User: What is the target, and where does the binder sit?

Target sequence: MAKNLALFIDCDRLEAAFMTLIFDYLQNEGYNICVKRAYITKDNLDLWYSQLDRHYFRISIGNSQANNNMRLSVDVSKALYSGNYDSIAIASNYREFGVLASEVRTKGLEALCFYQFSKGNEAFLKRAYNIIYNLEPKNVSEQSSEMTSTGDMLDIFASALEGLDTQTLGEKIGDQTTSAKTTTRKPRATKSTKATSTKATTAKKK

Starting binder: NDNPGLSPGEQREHARRRVELIRQLRVRFAQNLAAYRAGDAAGFRRTAEQMLDIALQLFEVARRKHRQAVALQISIARKFIQ

The two are predicted to dock like this:
Amino acid sequence: MAKNLALFIDCDRLEAAFMTLIFDYLQNEGYNICVKRAYITKDNLDLWYSQLDRHYFRISIGNSQANNNMRLSVDVSKALYSGNYDSIAIASNYREFGVLASEVRTKGLEALCFYQFSKGNEAFLKRAYNIIYNLEPKNVSEQSSEMTSTGDMLDIFASALEGLDTQTLGEKIGDQTTSAKTTTRKPRATKSTKATSTKATTAKKK
Amino acid sequence: NDNPGLSPGEQREHARRRVELIRQLRVRFAQNLAAYRAGDAAGFRRTAEQMLDIALQLFEVARRKHRQAVALQISIARKFIQ
Repeated sequence: MAKNLALFIDCDRLEAAFMTLIFDYLQNEGYNICVKRAYITKDNLDLWYSQLDRHYFRISIGNSQANNNMRLSVDVSKALYSGNYDSIAIASNYREFGVLASEVRTKGLEALCFYQFSKGNEAFLKRAYNIIYNLEPKNVSEQSSEMTSTGDMLDIFASALEGLDTQTLGEKIGDQTTSAKTTTRKPRATKSTKATSTKATTAKKK
Repeated sequence: NDNPGLSPGEQREHARRRVELIRQLRVRFAQNLAAYRAGDAAGFRRTAEQMLDIALQLFEVARRKHRQAVALQISIARKFIQ
């Protein structure tokens, strides 16, 4: 039986790129996301808009972070007391939303938190919520303890870029397959198919 | 791939976009590193902005197993811009 969840994202406190990781977690854990609301100021809207729109979020554009804190809190309380959901998820490092998490737990619902370790408060969030999920790799948090230099960040970037796997280059250039190849004439052609231009040669020439 | 709902043709298009975006990201990162080593603050910021734009596009088409790595690159590029 799927757990019905209402999701509330405090966009100004998180990196927009991490929204997909929130959905990956919730899908893997079998949640049914019934409500998707996002709270954001105009300065960050362009960074978030395409993902929020693609996922059909109801977007609240507040004049300030404080205004958005209030709007989020009202909406969470309404969802909590509606009786419609099994779980409430808040994506934010903000400690003051721990009051909402306490109310969620007191009503017998599951309180989830999505957060970025580098933005702090993990020990508090662990106490306030039933489940917390860190959106960042732990190694970034260790390296970002106040002393992460630009040189260290350049090294981290380079490692991440190398790990994107160069095998994404060059395969399947000849979808022609190869294929067609050489039926009556020769060989085989078979090599690849039309995968693409100027690629390095993936090399399987035959 | 991990993107349900994509047709095989869409999956191939995403794969082509990933290859090109990774290539572009390598070029801009090399320029960013060169600007850092040269003490060129304006060039460092400009290339960091270019890296951010590319990494955001790459995140849209990234395979699930790579999403955290691209998210890390986005976070770093933003720190370089600030």

Reply: The target is an NYN domain-containing protein from Helicobacter. Its site is mostly helical, with a hydrophobic stretch from Met153 to Leu164 and a second patch around Ala17, Phe18 and Thr20, flanked by acidic Glu15 and Asp24. The 82-residue minibinder meets it with three helices. All structures and binding outcomes here are computational predictions, not measurements. Each design is compared with the template, meaning the best binder so far.

User: What happens if the binder has Val19 to Tyr and Phe29 to Leu, both in helix 1?

Reply: No real change is expected, so the template stays. Tyr19 trades target Leu169 for Thr168 and Ile173 as the pose shifts. The smaller Leu29 keeps target Phe157 and Ala158 but loses Leu154 and Leu161.

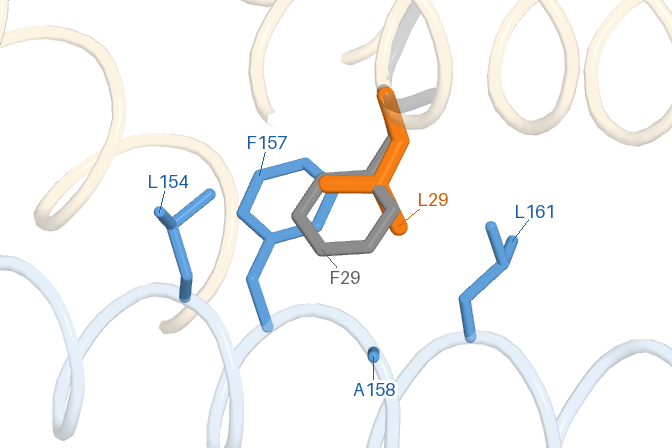
Phe29 to Leu, old binder overlaid on the new pose, with the old side chain gray, the new orange, and target Leu154, Phe157, Ala158 and Leu161 blue. In every panel, a dashed line is a polar contact in that particular model; the text counts only contacts that most of the models share.

User: And Arg16 to Asn in helix 1, with Ala71 to Gln in helix 3?

Reply: Predicted binding stays about level, and neither is kept. Position 16 has no stable contact either way. Gln71 leaves target Phe18 for Pro137 and a hydrogen bond to the Leu135 backbone, with no evident net benefit.

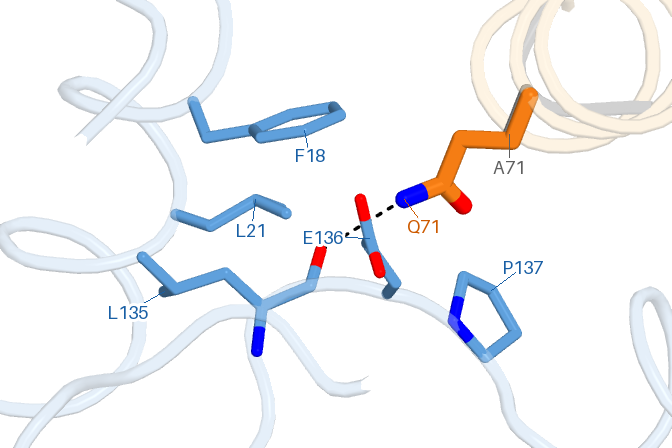
Ala71 to Gln near target Phe18, Leu135 and Pro137, old binder overlaid on the new pose.

User: What about Phe59 to Ile in helix 2 and Lys65 to Gln in helix 3?

Reply: This is expected to hurt badly. In the template, Phe59 rests on target Ala17 and Thr20, while Lys65 has no lasting partner. Branched isoleucine may fit that patch poorly, but the new complex cannot be modelled reliably.

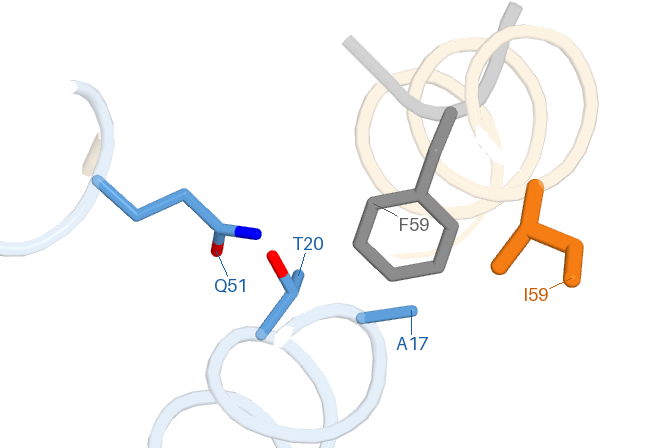
Phe59 to Ile, overlaid on the template's pose, beside target Ala17 and Thr20.

User: How do Leu33 to Gly, Phe44 to His and Lys79 to Gly fare, one in each helix?

Reply: They are expected to hurt, and the binder's placement becomes uncertain. Leu33 originally grazes target Leu154, Phe44 meets Thr150, and Lys79 lies against Met153. Glycines remove side chains and tend to loosen helices, which may contribute.

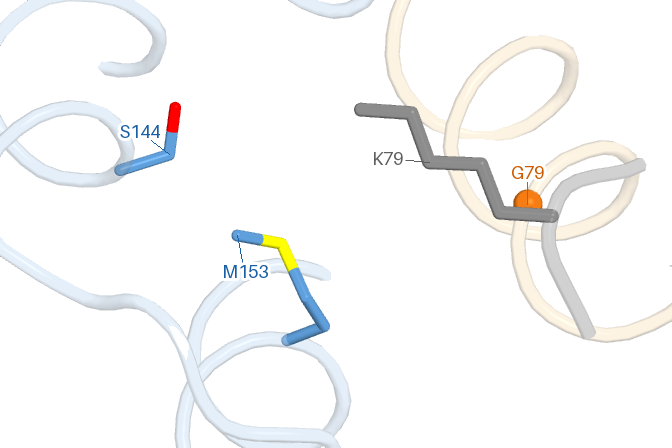
Lys79 to Gly, with target Ser144 and Met153.

User: Suppose the mutations are Val19 to Phe, Ala71 to Leu and Leu72 to Phe?

Reply: The expected effect is neutral, leaving the template unchanged. Phe19 moves to target Thr168. In helix 3, Leu71 keeps target Phe18 and adds Pro137, while Phe72 keeps Val140 and swaps Ile156 for Asn139. The extra bulk seems merely to rearrange the packing.

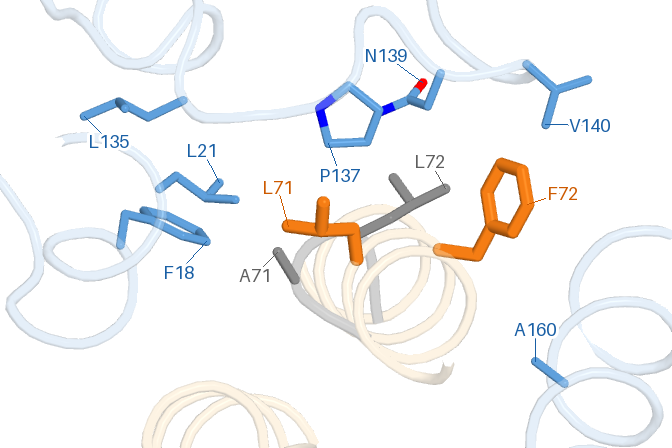
Leu72 to Phe and Ala71 to Leu, among target Phe18, Pro137, Asn139 and Val140.

User: What of Val19 to Asp, Phe29 to Val and Arg67 to Asn?

Reply: These are expected to hurt, with no dependable pose to inspect. Valine probably cannot span Phe29's patch of target Leu154, Phe157, Ala158 and Leu161. However, Val19's contact with target Leu169 and Arg67's with Thr20 are also at stake.

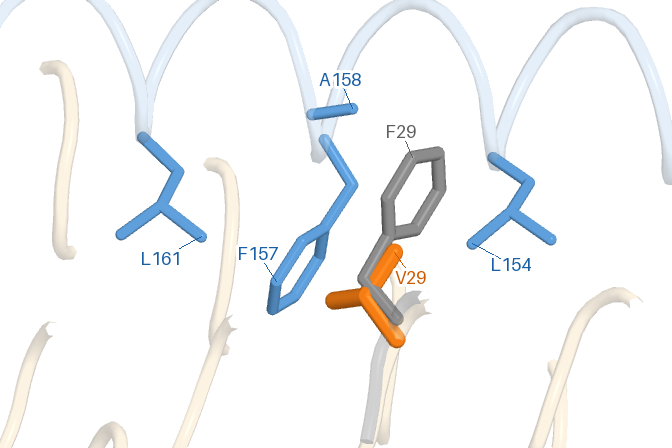
Phe29 to Val, facing target Leu154, Phe157, Ala158 and Leu161.

User: And Leu25 to Phe in helix 1, with Lys79 to Phe?

Reply: The pair is expected to hurt greatly. Leu25 sits against target Phe157 and Leu161, and Lys79 against Met153. Rigid rings might crowd either spot, though the new arrangement is too uncertain to tell.

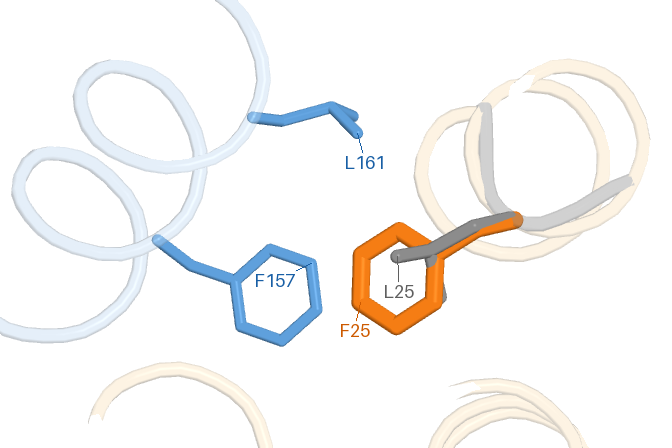
Leu25 to Phe, overlaid on the template's pose, with target Phe157 and Leu161.

User: What follows from Leu25 to Ile, Met51 to Asp and Arg78 to Val?

Reply: A large loss is predicted, and no clear pose emerges. Met51 in helix 2 shares target Phe157 with Leu25, so aspartate would put a charge against a nonpolar ring. Val78 in helix 3 cannot keep arginine's salt bridge to target Glu15. Any of the three could contribute.

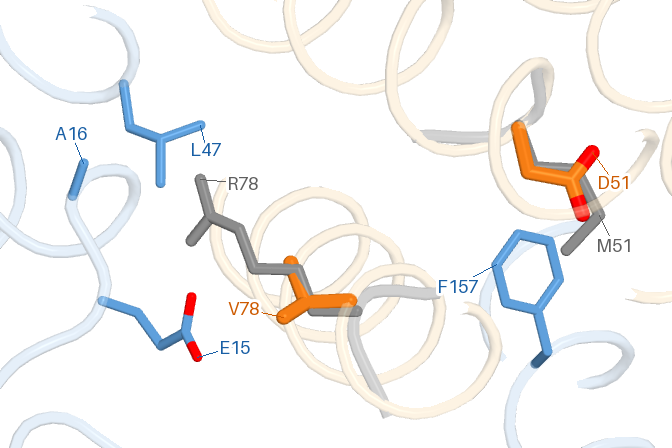
Arg78 to Val and Met51 to Asp, overlaid on the template's pose, near target Glu15 and Phe157.

User: How about Leu33 to Phe with Ile76 to Glu?

Reply: They are expected to hurt severely, leaving the pose unresolved. Ile76 in helix 3 nestles among target Met153, Ile156 and Phe157, whereas Leu33 only brushes Leu154. Burying a carboxylate is the likelier cause, though it is not isolated here.

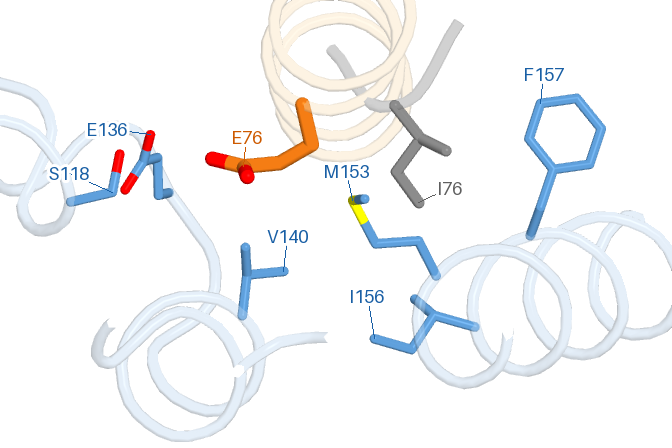
Ile76 to Glu, overlaid on the template's pose, with target Met153, Ile156 and Phe157.

User: What do Val19 to Arg and Arg64 to Lys do?

Reply: Little difference is expected, so the starting binder remains the template. Arg19 just skims target Thr168, and Lys64 in helix 3 loses arginine's contact with target Asp24. Neither original contact appears essential.

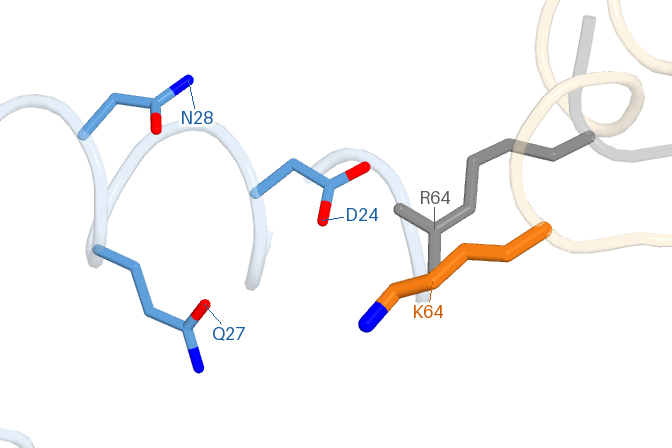
Arg64 to Lys, near target Asp24, Gln27 and Asn28.

User: And Ile22 to Arg, Gln73 to Leu and Arg78 to Gln?

Reply: Together they are expected to help, and this design becomes the template. Arg22 in helix 1 still lies on target Leu164, adding salt bridges to Asp165 and Glu171 and a hydrogen bond to Thr168. Its long stem and charged tip seem suited to this acidic rim. Leu73 in helix 3 loses a hydrogen bond to the target backbone but keeps nonpolar Phe157 and Ala160. Gln78 gives up the salt bridge to target Glu15.

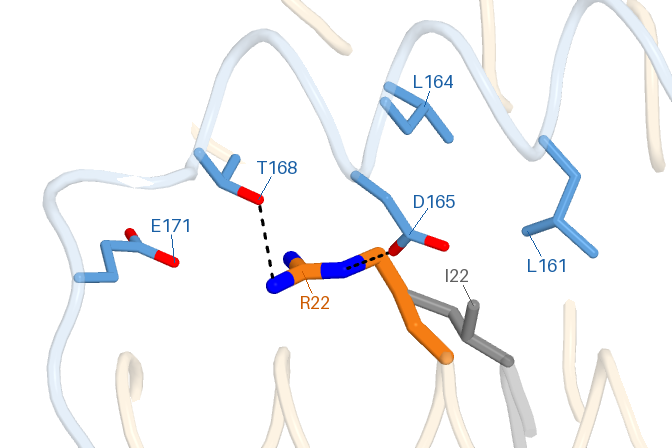
Ile22 to Arg, with target Leu164, Asp165, Thr168 and Glu171.

User: What about Tyr36 to His and Phe59 to Met?

Reply: This pair is expected to help, and both join the template. His36 in helix 1 retains target Thr150 and Leu154. Met59 keeps target Thr20 but releases Leu21, which binder Gln68 picks up, while binder Arg64 reaches target Asp24. The benefit may come from the shifted pose.

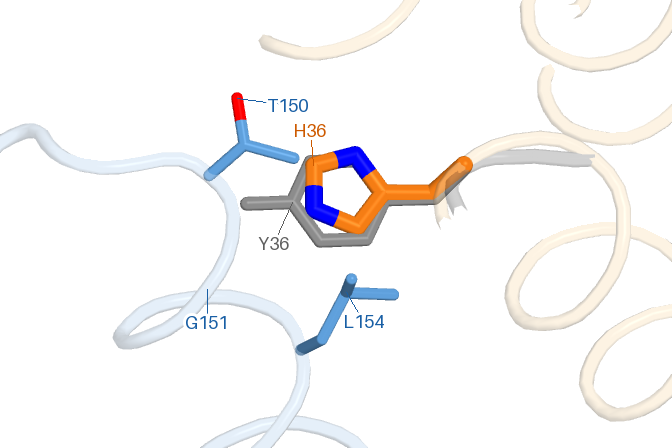
Tyr36 to His beside target Thr150 and Leu154, old binder overlaid on the new pose.

User: How does Leu25 to Phe fare alongside Asn32 to Ile, also in helix 1?

Reply: That is expected to hurt a great deal. Phe25 still meets target Phe157 and Leu161, and position 32 still grazes Leu154. Elsewhere, despite some new contacts, binder Phe29 loses target Leu154 and binder Ile76 loses Met153. Both designs containing Phe25 fall sharply, suggesting that the ring disturbs nearby packing.

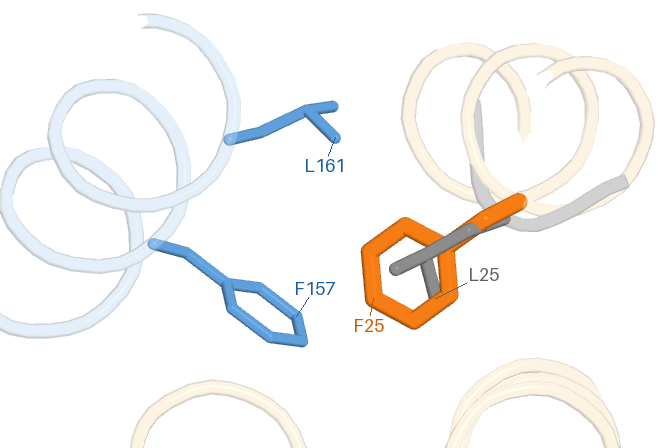
Leu25 to Phe, against target Phe157 and Leu161.

User: What happens with Arg22 to Thr, plus His66 to Asn and Gln68 to Arg in helix 3?

Reply: The prediction is roughly unchanged, and the template stands. Thr22 loses arginine's salt bridges. Meanwhile Asn66 hydrogen bonds to target Gln167, and Arg68 to target Tyr133 and the backbone of Asn134 and Glu136. Gains and losses may cancel.

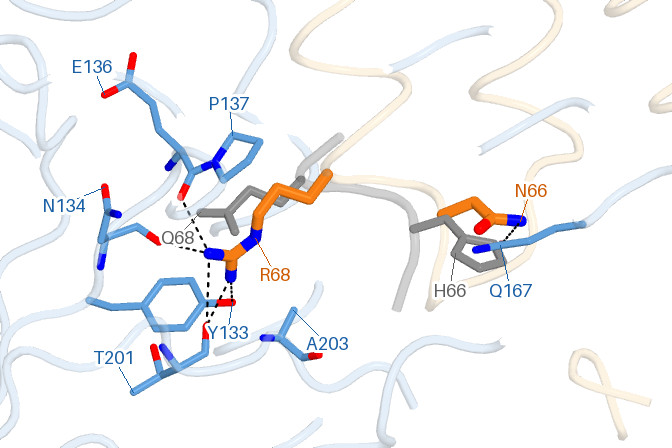
Gln68 to Arg and His66 to Asn, with target Tyr133, Asn134, Glu136 and Gln167.

User: And Leu73 to Gln with Ser75 to Ala, both in helix 3?

Reply: These mutations are expected to hurt. Gln73 keeps target Phe157 and Ala160 but loses Leu161. Ala75 loses serine's hydrogen bond to target Glu15 and its contact with Phe18. Either added polarity at 73 or lost polarity at 75 could be responsible.

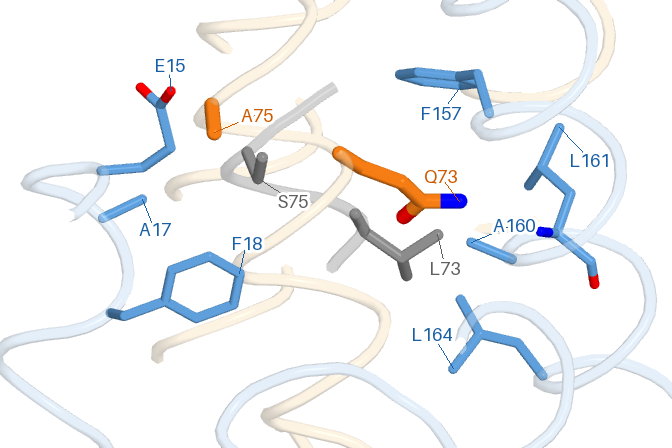
Leu73 to Gln and Ser75 to Ala, with target Glu15, Phe18, Phe157 and Leu161.

User: What of Gln68 to Tyr and Leu73 to Trp?

Reply: They are expected to hurt substantially, and no trustworthy pose results. Gln68 normally fits against target Leu21 and Pro137 and bonds to the Leu135 backbone, while Leu73 covers target Phe157, Ala160 and Leu161. Large rings may overfill either space.

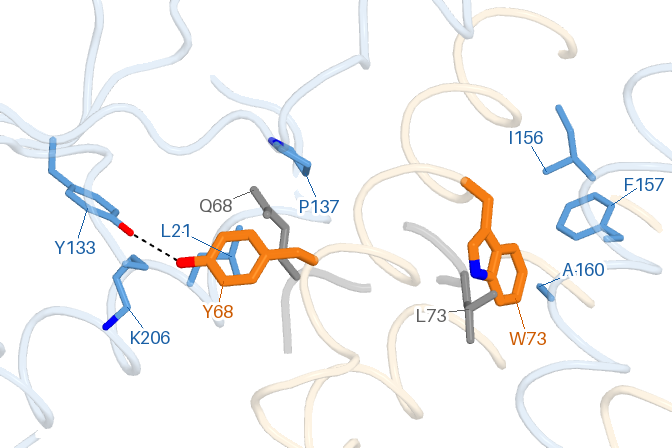
Gln68 to Tyr and Leu73 to Trp, near target Leu21, Pro137, Phe157 and Ala160.

User: How about Ala69 to Ile and Ser75 to Asn, in helix 3?

Reply: The combination is expected to help, giving a new template. Ile69 contacts target Ala160 instead of Leu164. Asn75 lies against target Glu15, Ala17 and Phe18 without serine's hydrogen bond, so that bond looks dispensable. Binder Leu72 also gains target Val140, and binder Gln82 gains Leu47, so broader packing may explain the result.

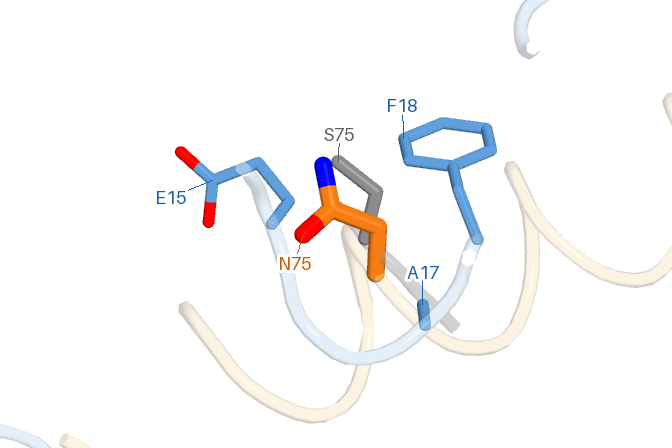
Ser75 to Asn, with target Glu15, Ala17 and Phe18.

User: What do His66 to Asn and Gln68 to Arg do on this template?

Reply: Here they are expected to hurt. Asn66 keeps target Leu164 but loses Gln167, and Arg68 only repeats glutamine's contacts. The bonds to target Tyr133 and Gln167 seen earlier alongside Thr22 are absent, suggesting that this pair's effect depends on its surroundings.

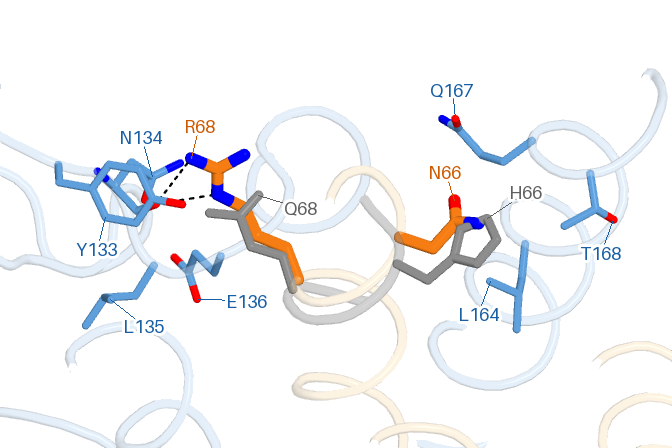
Gln68 to Arg and His66 to Asn, with target Asn134, Leu135, Leu164 and Gln167.

User: Which design is best overall?

Reply: It combines Ile22 to Arg, Tyr36 to His, Phe59 to Met, Ala69 to Ile, Gln73 to Leu, Ser75 to Asn and Arg78 to Gln. Its predicted binding is far better than the starting binder's, and its interface is modelled with confidence.

Final sequence: NDNPGLSPGEQREHARRRVELRRQLRVRFAQNLAAHRAGDAAGFRRTAEQMLDIALQLMEVARRKHRQIVALLINIAQKFIQ

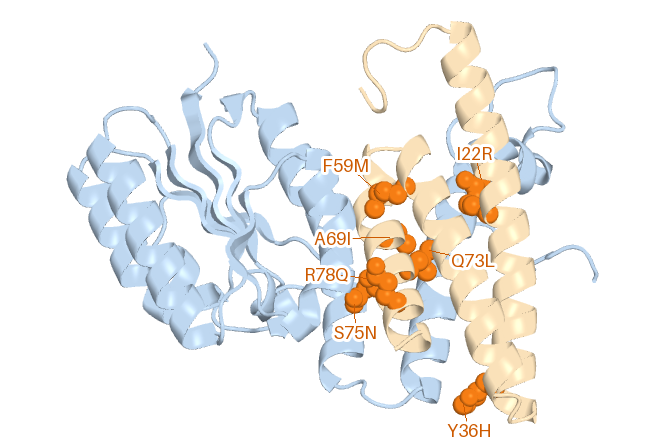
The final complex, target pale blue and binder pale orange, with side chains that differ from the start as orange spheres.

User: So what does this target want from a binder?

Reply: The predictions favor a hydrophobic core of binder Leu25, Phe29, Met51, Leu73, Ile76 and Phe80 over target Met153 to Leu161, with binder Ile69 and Leu72 alongside. Around it they favor positive side chains facing acids: binder Arg22 and Arg26 at target Asp165, Arg63 and Lys65 at Glu171, Arg67 at Asp24, and Lys79 at Glu15. Amides suit binder positions 68 and 75, histidines 36 and 66, and methionine 59, while position 19 tolerates several residues.

Because the mutations come in groups, individual roles remain inferences. The predictions argue against acids at binder positions 51 and 76, large rings at 25 and 73, isoleucine at 59, valine at 29, and glycines within the contacting helices.